Designing a minibinder against RecX

An arginine stands on one helix of our target, a charged side chain with an isoleucine and a leucine nearby. The target is the regulatory protein RecX from Chloroflexota, possibly just one domain of it.

Target sequence: MNNIKTMSNEADLAIKKANSFIAYRPRSISEVENKLLLSFNKNVVKNVICNLKEQGILNDLRFAKLWVTSRCLSNQKSTQYIKYELKQKGISDENIEVALSEVDNDENAYNAGAKKIKALTNLPKEISEKKLESFLRRKGFNLSTTKSTIKKLLEENE

Starting binder: MKIDKIEKLYLQQAKYQLEFIESLSKQINSSYFSEEDFQAAVLRLEKILKSFIKSQKKSKKKKKKKK

The two are predicted to dock like this:
């Protein structure tokens, strides 16, 4: 039994698995760490994570910025909702703050509502307002932002 | 001169994806380098760039309607 050879081969397998996991989409350090711990011991994972950080393959600030960009492009969510998602990905409060620094929460609410209201054009106004409120609340916008967004959108469509 | 907000977001996404691709390329001579994973990363960049171009076409259509 050769512990040095076994550790070297195990590290290479862990790096390959991490690269494959990331190739599908960007991953946080916590996501990769948790994935590798399913198959590899703690010391191997620690060393592999350190190696991947040194190579620039793992970077939590970059991940957070990519996550925020994706959430703003495809499905506008509130900053509070995006912050919750990033916390679940193990991102530090400092990196979350930096990644969210340029997001306009009111603009996200307006853009989301503007897309939704197009599907509600033939409904009574009371029903459209209720559906729009439910939609925006599910996206994580607070009641104040939701009501002001609905007021603006309904005025523009009268 | 202002860049469209959506265009800026796609450019930021493309920049970060290229950084990932460059990091993978440094592993080309290692036992853990995967051509399949590298190609997947490049294809993801292609999708981002196609979305950027699509966003630009929408912006140009809006400018035509200004008249």
């Amino acid at each position: 039994m050769n512990n040095i050879k076994t550790m070297s081969n195990e590290a290479d397998l862990a790096i390959k698995k991490a690269n494959s996991f990331i190739a599908y989409r960007p991953r946080s350090i916590s996501e990769v760490e948790n994935k590798l711990l399913l198959s590899f011991n703690k010391n191997v994972v620690k060393n592999v994570i350190c190696n991947l950080k040194e190579q620039g393959i793992l970077n939590d600030l970059r991940f957070a910025k990519l996550w925020v960009t994706s959430r703003c492009l495809s499905n506008q969510k509130s900053t509070q909702y995006i912050k919750y998602e990033l916390k679940q990905k193990g991102i530090s409060d400092e990196n979350i703050e930096v990644a969210l620094s340029e997001v306009d929460n009111d603009e996200n609410a307006y853009n989301a509502g503007a897309k939704k209201i197009k599907a509600l054009t033939n409904l009574p106004k009371e029903i459209s307002e209720k559906k729009l409120e439910s939609f925006l609340r599910r996206k994580g916008f607070n009641l104040s932002t939701t009501k002001s967004t609905i007021k603006k959108l309904l005025e523009e469509n009268e | 001169m202002k860049i469209d907000k959506i265009e800026k977001l796609y450019l930021q996404q493309a920049k970060y994806q290229l950084e990932f691709i460059e990091s993978l390329s440094k592993q080309i001579n290692s036992s853990y380098f995967s051509e399949e994973d590298f190609q997947a990363a490049v294809l993801r960049l292609e999708k981002i760039l196609k979305s950027f171009i699509k966003s630009q076409k929408k912006s140009k259509k809006k400018k035509k309607k200004k008249k």

The binder has 67 residues, with two helices joined by a loop. All structures and binding changes here come from computation, not from laboratory measurement. Each design is compared with the parent sequence, the best so far, and substitutions always refer to the binder.

What happens with L to N at position 9 and Q to M at position 13, both in the first helix? Result: the pair is predicted to be neutral. Position 9 moves from target L73 to T69, while position 13 gives up T69 and keeps L66. The parent sequence stays.

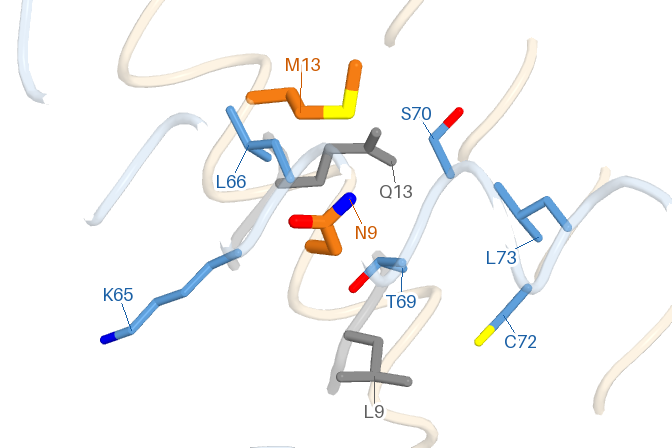
L to N at position 9 and Q to M at position 13 near target L66, T69 and L73, with old side chains gray, new ones orange and target residues blue. Here and below, any dashes link polar atoms that lie close in one sampled model; the text counts only contacts that most of the models share.

What about K to N at position 8, L to R at 9, Y to F at 10 and Q to N at 13? Result: this is expected to hurt. The parent's L9 and Y10 rest on target L73, and its Q13 on L66 and T69. The variant cannot be placed reliably, so any explanation is tentative, but arginine may suit this greasy patch poorly.

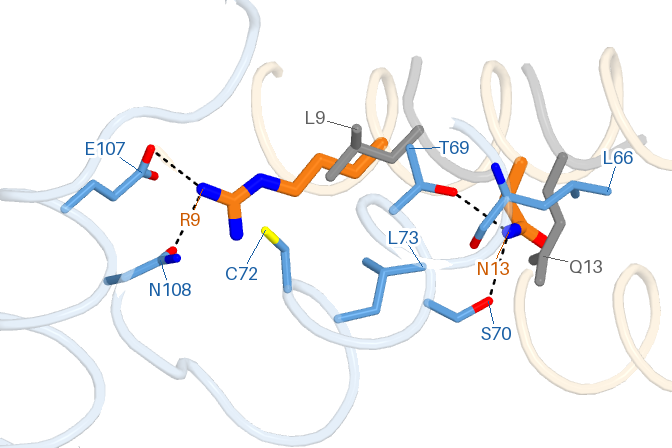
L to R at position 9 and Q to N at position 13 near target L66, T69 and L73.

Suppose we make L to V at position 9 and Q to H at position 27? Result: the design is predicted to bind far more weakly. No dependable complex emerges. Valine is short and less comfortable in a helix, and histidine may not reproduce the glutamine's hydrogen bonds to target N19 and Q55.

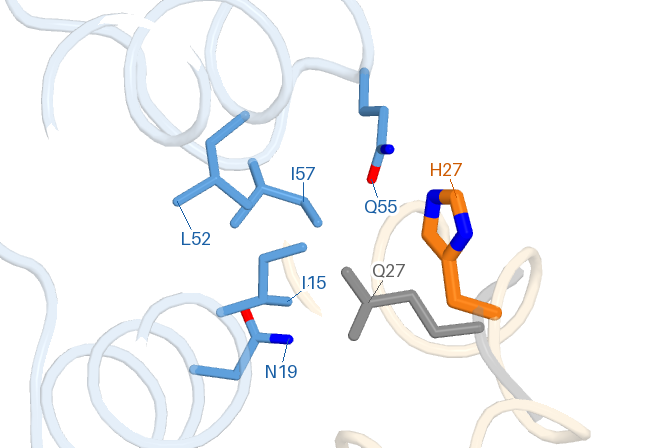
Q to H at position 27 near target N19 and Q55.

How do F to I at position 20, I to V at 21, S to G at 31 and Y to A at 32 fare? Result: they are predicted to be deleterious. In the parent, F20 lies against target I22, A23 and I57, while the loop residues S31 and Y32 both meet target D12. Shrinking them together may remove too much, though the variant's placement is uncertain.

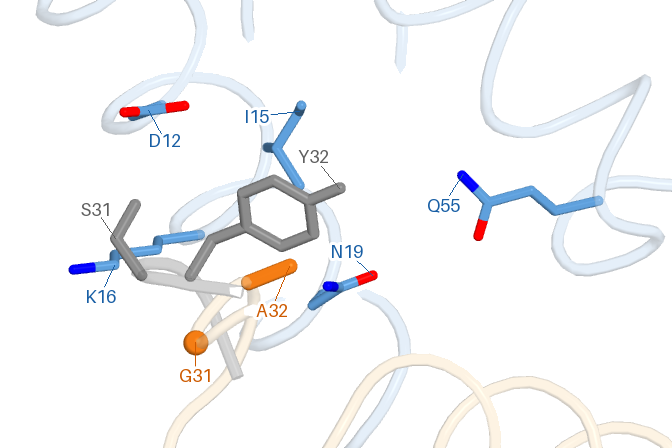
S to G at position 31 and Y to A at position 32 near target D12, I15 and K16.

What follows from Q to E at position 12, Q to L at 13, E to K at 19 and Y to L at 32? Result: the score hardly moves. The binder shifts, its K19 reaching target G56 and I57 while its L32 retains only target D12. Hydrogen bonds are lost and gained elsewhere, and the exchanges may cancel.

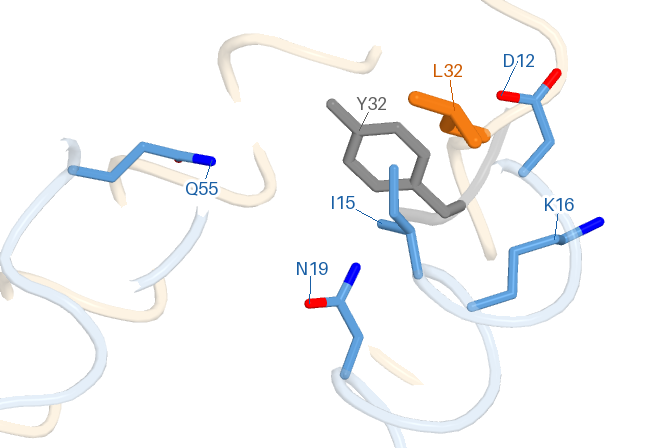
Y to L at position 32 near target D12, I15 and K16.

What of L to F at position 9 with Y to A at position 32? Result: this design is predicted to bind more tightly and becomes the parent sequence. Leucine touched only target L73, whereas the broad phenylalanine ring covers T69, S70 and L73. Alanine keeps target D12 and I15 but releases K16. The binder also shifts, bringing its F20 against target N19. The wider coverage at position 9 is a plausible cause, but neither substitution is tested alone.

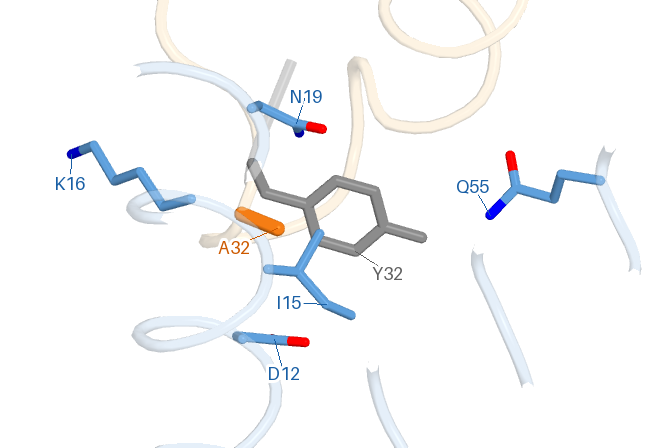
Y to A at position 32 near target D12, I15 and K16.

How does the new parent take F to L at position 20 and S to D at position 31? Result: the pair is expected to hurt. Phenylalanine spanned target N19, I22, A23 and I57, but leucine reaches only I22. Aspartate replaces a hydrogen bond to target D12 with a close approach of two negative charges. Either could be costly.

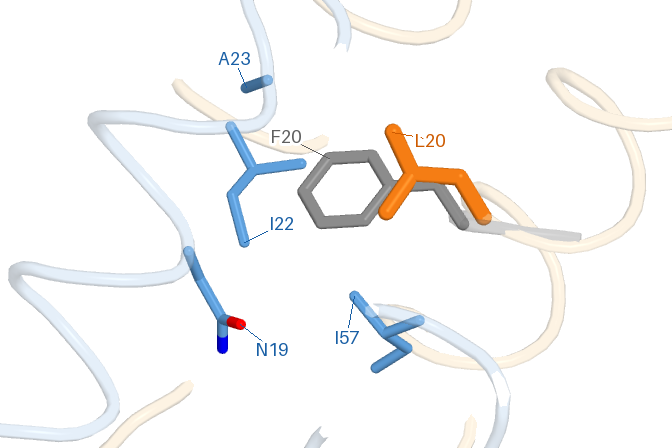
F to L at position 20 near target N19, I22, A23 and I57.

And E to F at position 19 with A to H at position 32? Result: the design is inferior by the score. Position 19 trades a salt bridge with target R62 for packing on G56 and I57, and histidine keeps target I15 but loses D12. The new packing apparently does not repay the losses.

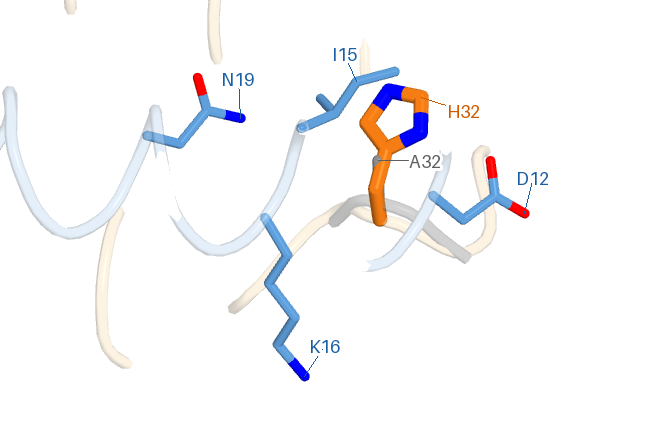
A to H at position 32 near target D12 and I15.

What do Y to D at position 16 and L to Q at position 24 bring? Result: weaker binding is predicted. Tyrosine touched target P26 and R62 and hydrogen-bonded to the backbone of I57. Aspartate merely rests against R62, with no salt bridge. Glutamine adds a hydrogen bond to target N19, which seems insufficient compensation.

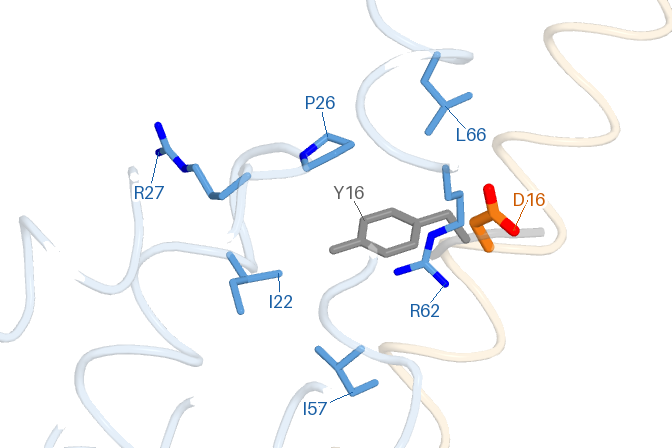
Y to D at position 16 near target P26, I57 and R62.

What if the loop takes S to D at position 31 and A to L at position 32? Result: this is predicted to be deleterious. Position 31 swaps its hydrogen bond to target D12 for a backbone one to K16, leucine reaches nothing that alanine did not, and binder Y16 leaves target P26. Aspartate at 31 again accompanies a decline, perhaps because target D12 is also acidic.

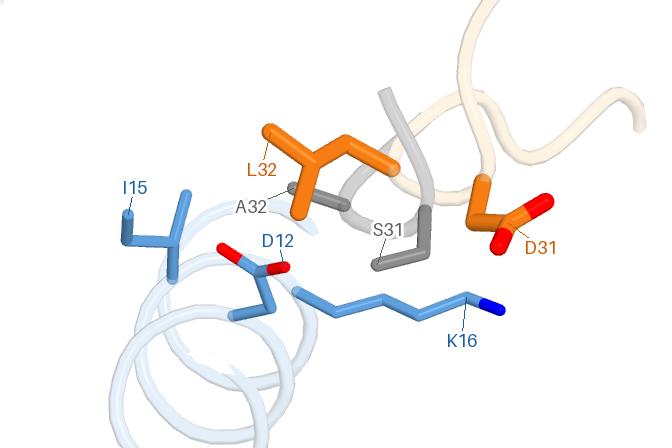
S to D at position 31 and A to L at position 32 near target D12, I15 and K16.

Where do Q to M at position 12 and Q to A at position 17 lead? Result: they are expected to help, and both are carried forward. Glutamine only grazed target L66, while flexible, nonpolar methionine settles against K65 and L66. Binder Q13 also regains target L66. Position 17 makes no lasting contact either way, although alanine could contribute by stabilizing the helix.

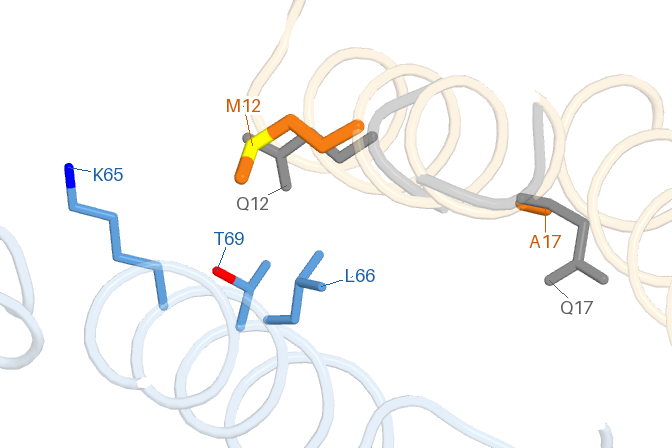
Q to M at position 12 and Q to A at position 17, with target K65, L66 and T69.

What comes of F to V at position 9, Y to E at 16, F to G at 20 and S to Y at 31? Result: the design is far inferior by the score, and no trustworthy arrangement is found. The replaced rings covered much of the site, from target N19 to L73, so removing them together probably strips away essential packing.

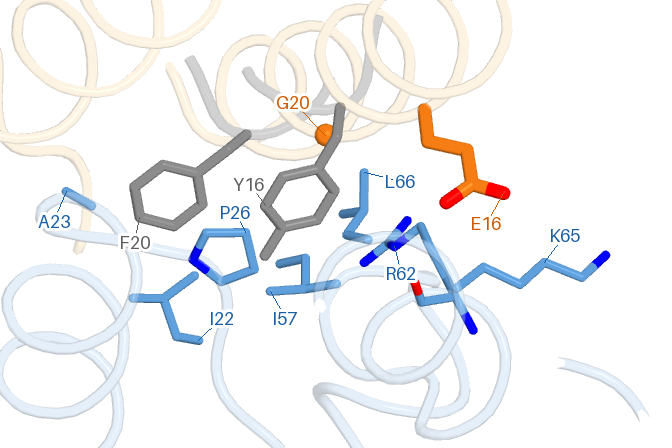
Y to E at position 16 and F to G at position 20 near target I22, P26, I57 and R62.

How about F to I at position 20, S to G at 23, D to T at 37 and S to R at 59? Result: the set is predicted to be neutral, and the parent stays. Isoleucine still holds target I22 and I57. Glycine forfeits a hydrogen bond to target Q55, but binder Q27 gains one there. In the second helix, threonine exchanges hydrogen bonds with target S20 for packing on N19, while position 59 remains out of contact.

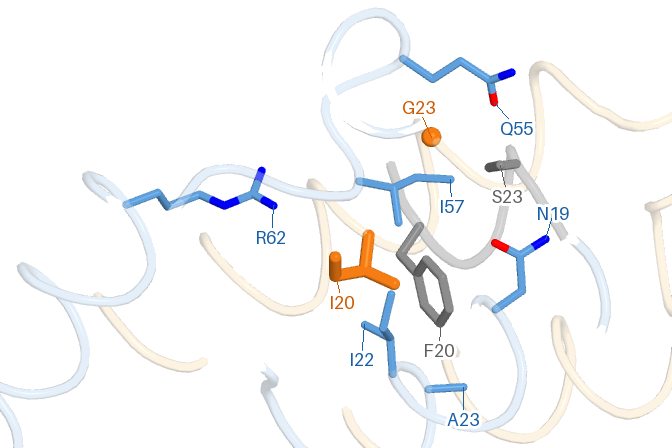
F to I at position 20 and S to G at position 23 near target I22, Q55 and I57.

What is the effect of F to H at position 9, E to M at 19, L to N at 24 and A to L at 32? Result: much weaker binding is predicted. Histidine still touches target T69 and L73, but is more polar than phenylalanine. Methionine abandons the salt bridge with target R62. Positions 24 and 32 gain hydrogen bonds to target N19, yet binder Q27 loses its own, and binder S23 loses its bond to target Q55. New hydrogen bonds need not mean a net gain.

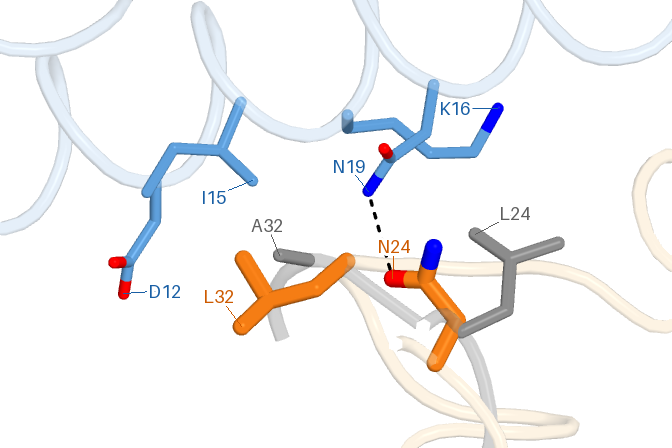
L to N at position 24 and A to L at position 32 near target D12, I15 and N19.

What happens with Q to R at position 13, Y to D at 16, S to G at 23 and D to I at 37? Result: the set is predicted to be beneficial and gives the next parent sequence. This time binder D16 forms a salt bridge with target R62, taking over from binder E19, and also touches target L66. Isoleucine packs on target N19 and S20 in place of hydrogen bonds to S20. The new arginine and glycine scarcely reach the target, while binder M12 extends to target T69. Since D16 earlier belonged to an inferior design, its value seems to depend on its companions.

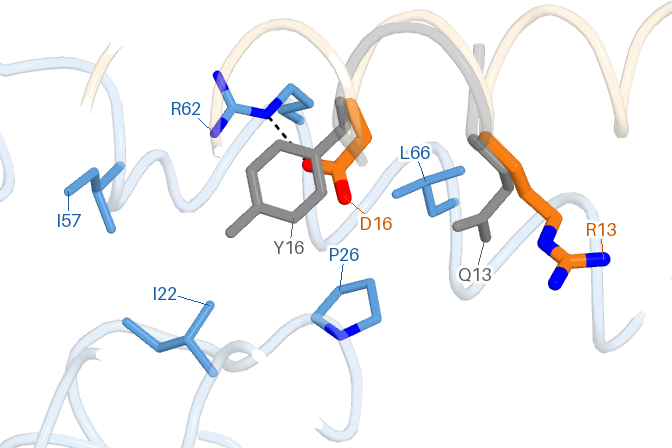
Q to R at position 13 and Y to D at position 16 near target R62 and L66.

What about E to K at position 36 and K to Q at position 67? Result: predicted binding is essentially unchanged. Neither position, in the second helix or at the chain's end, makes steady contact with the target, which probably explains the tolerance.

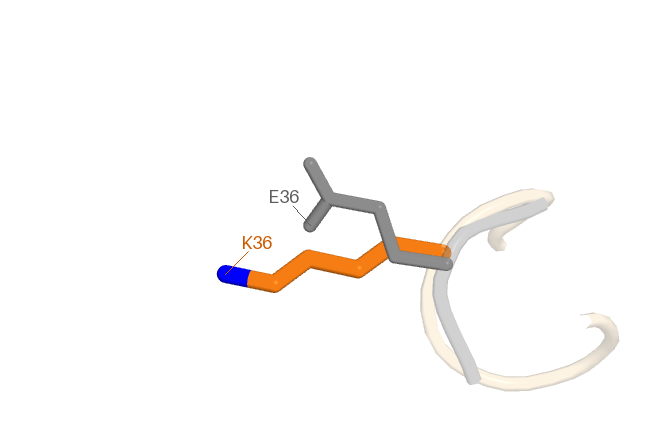
E to K at position 36, with no target residue close enough to draw.

And I to L at position 3 with S to G at position 31? Result: the design is about level by the score and is not adopted. Position 3 stays clear of the target. Glycine gives up the hydrogen bond to target D12, suggesting that this bond is dispensable here.

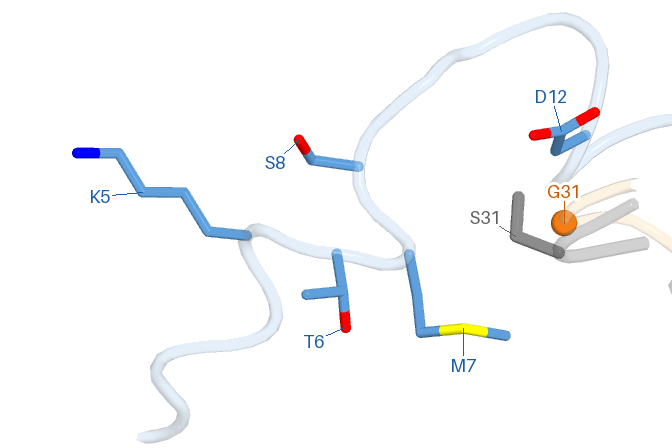
S to G at position 31 near target D12.

Suppose we make E to R at position 19, F to H at 20, I to L at 28 and S to A at 30? Result: this is expected to hurt greatly, and the binder finds no convincing position. Judging from the parent, arginine would bring positive charge beside target R62, and histidine would put a polar ring against I22, A23 and I57. The individual costs cannot be separated.

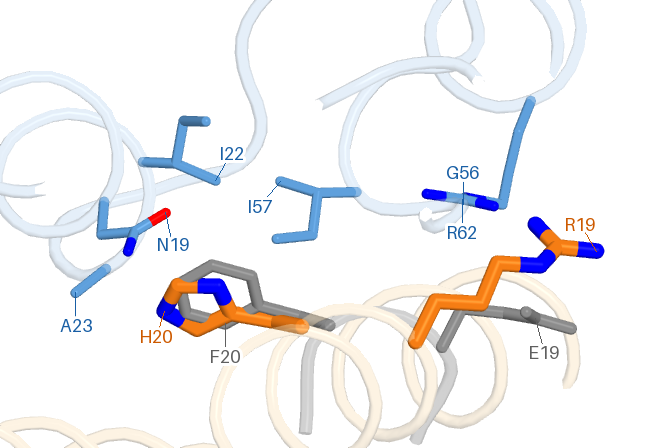
E to R at position 19 and F to H at position 20, laid onto the parent's pose, near target I22, I57 and R62.

What do K to E at position 26 and K to R at position 62 do? Result: they are predicted to be neutral, and the parent stays. Position 26 leans on the uncharged target Q55 with either charge, and binder position 62 makes no lasting contact.

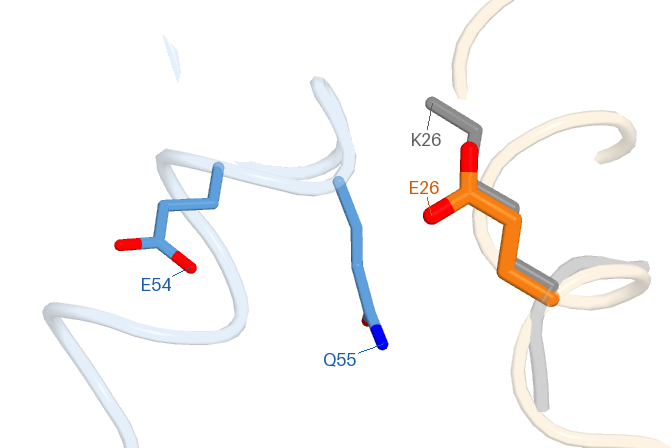
K to E at position 26 near target E54 and Q55.

The best design overall therefore differs from the start by F9, M12, R13, D16, A17, G23, A32 and I37. It is predicted to bind far more tightly, with a confidently modelled interface.

Final binder: MKIDKIEKFYLMRAKDALEFIEGLSKQINSSAFSEEIFQAAVLRLEKILKSFIKSQKKSKKKKKKKK

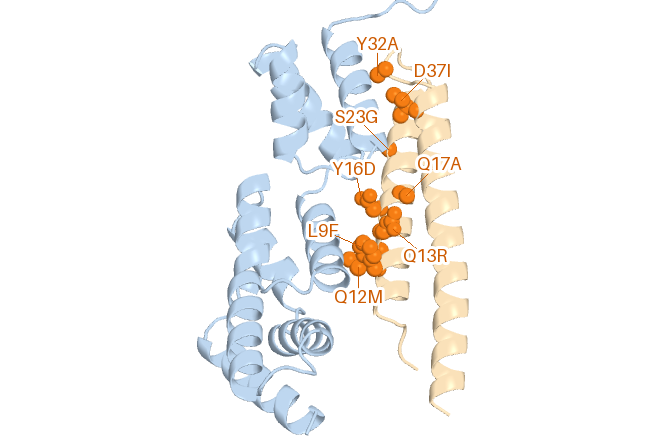
The final complex, with the target pale blue, the binder pale orange and the side chains that differ from the start as orange spheres.

What, then, does this target want? The predictions favor nonpolar packing along the binder's first helix: phenylalanine at 9 over target T69, S70 and L73, methionine at 12 against K65, L66 and T69, and a large hydrophobic residue at 20 covering I22 and I57. They favor an acidic partner for target R62, supplied by position 16 in the final design and earlier by position 19. Binder K5 keeps its salt bridge with target E107, and binder Q27 its hydrogen bonds to target N19 and Q55. Alanine suffices at 32, and isoleucine at 37 fits against target N19 and S20.

The predictions discourage aspartate at 31 beside target D12, valine, histidine or arginine at 9, and glycine or histidine at 20. Because every substitution arrived with others, these preferences remain inferences from combinations.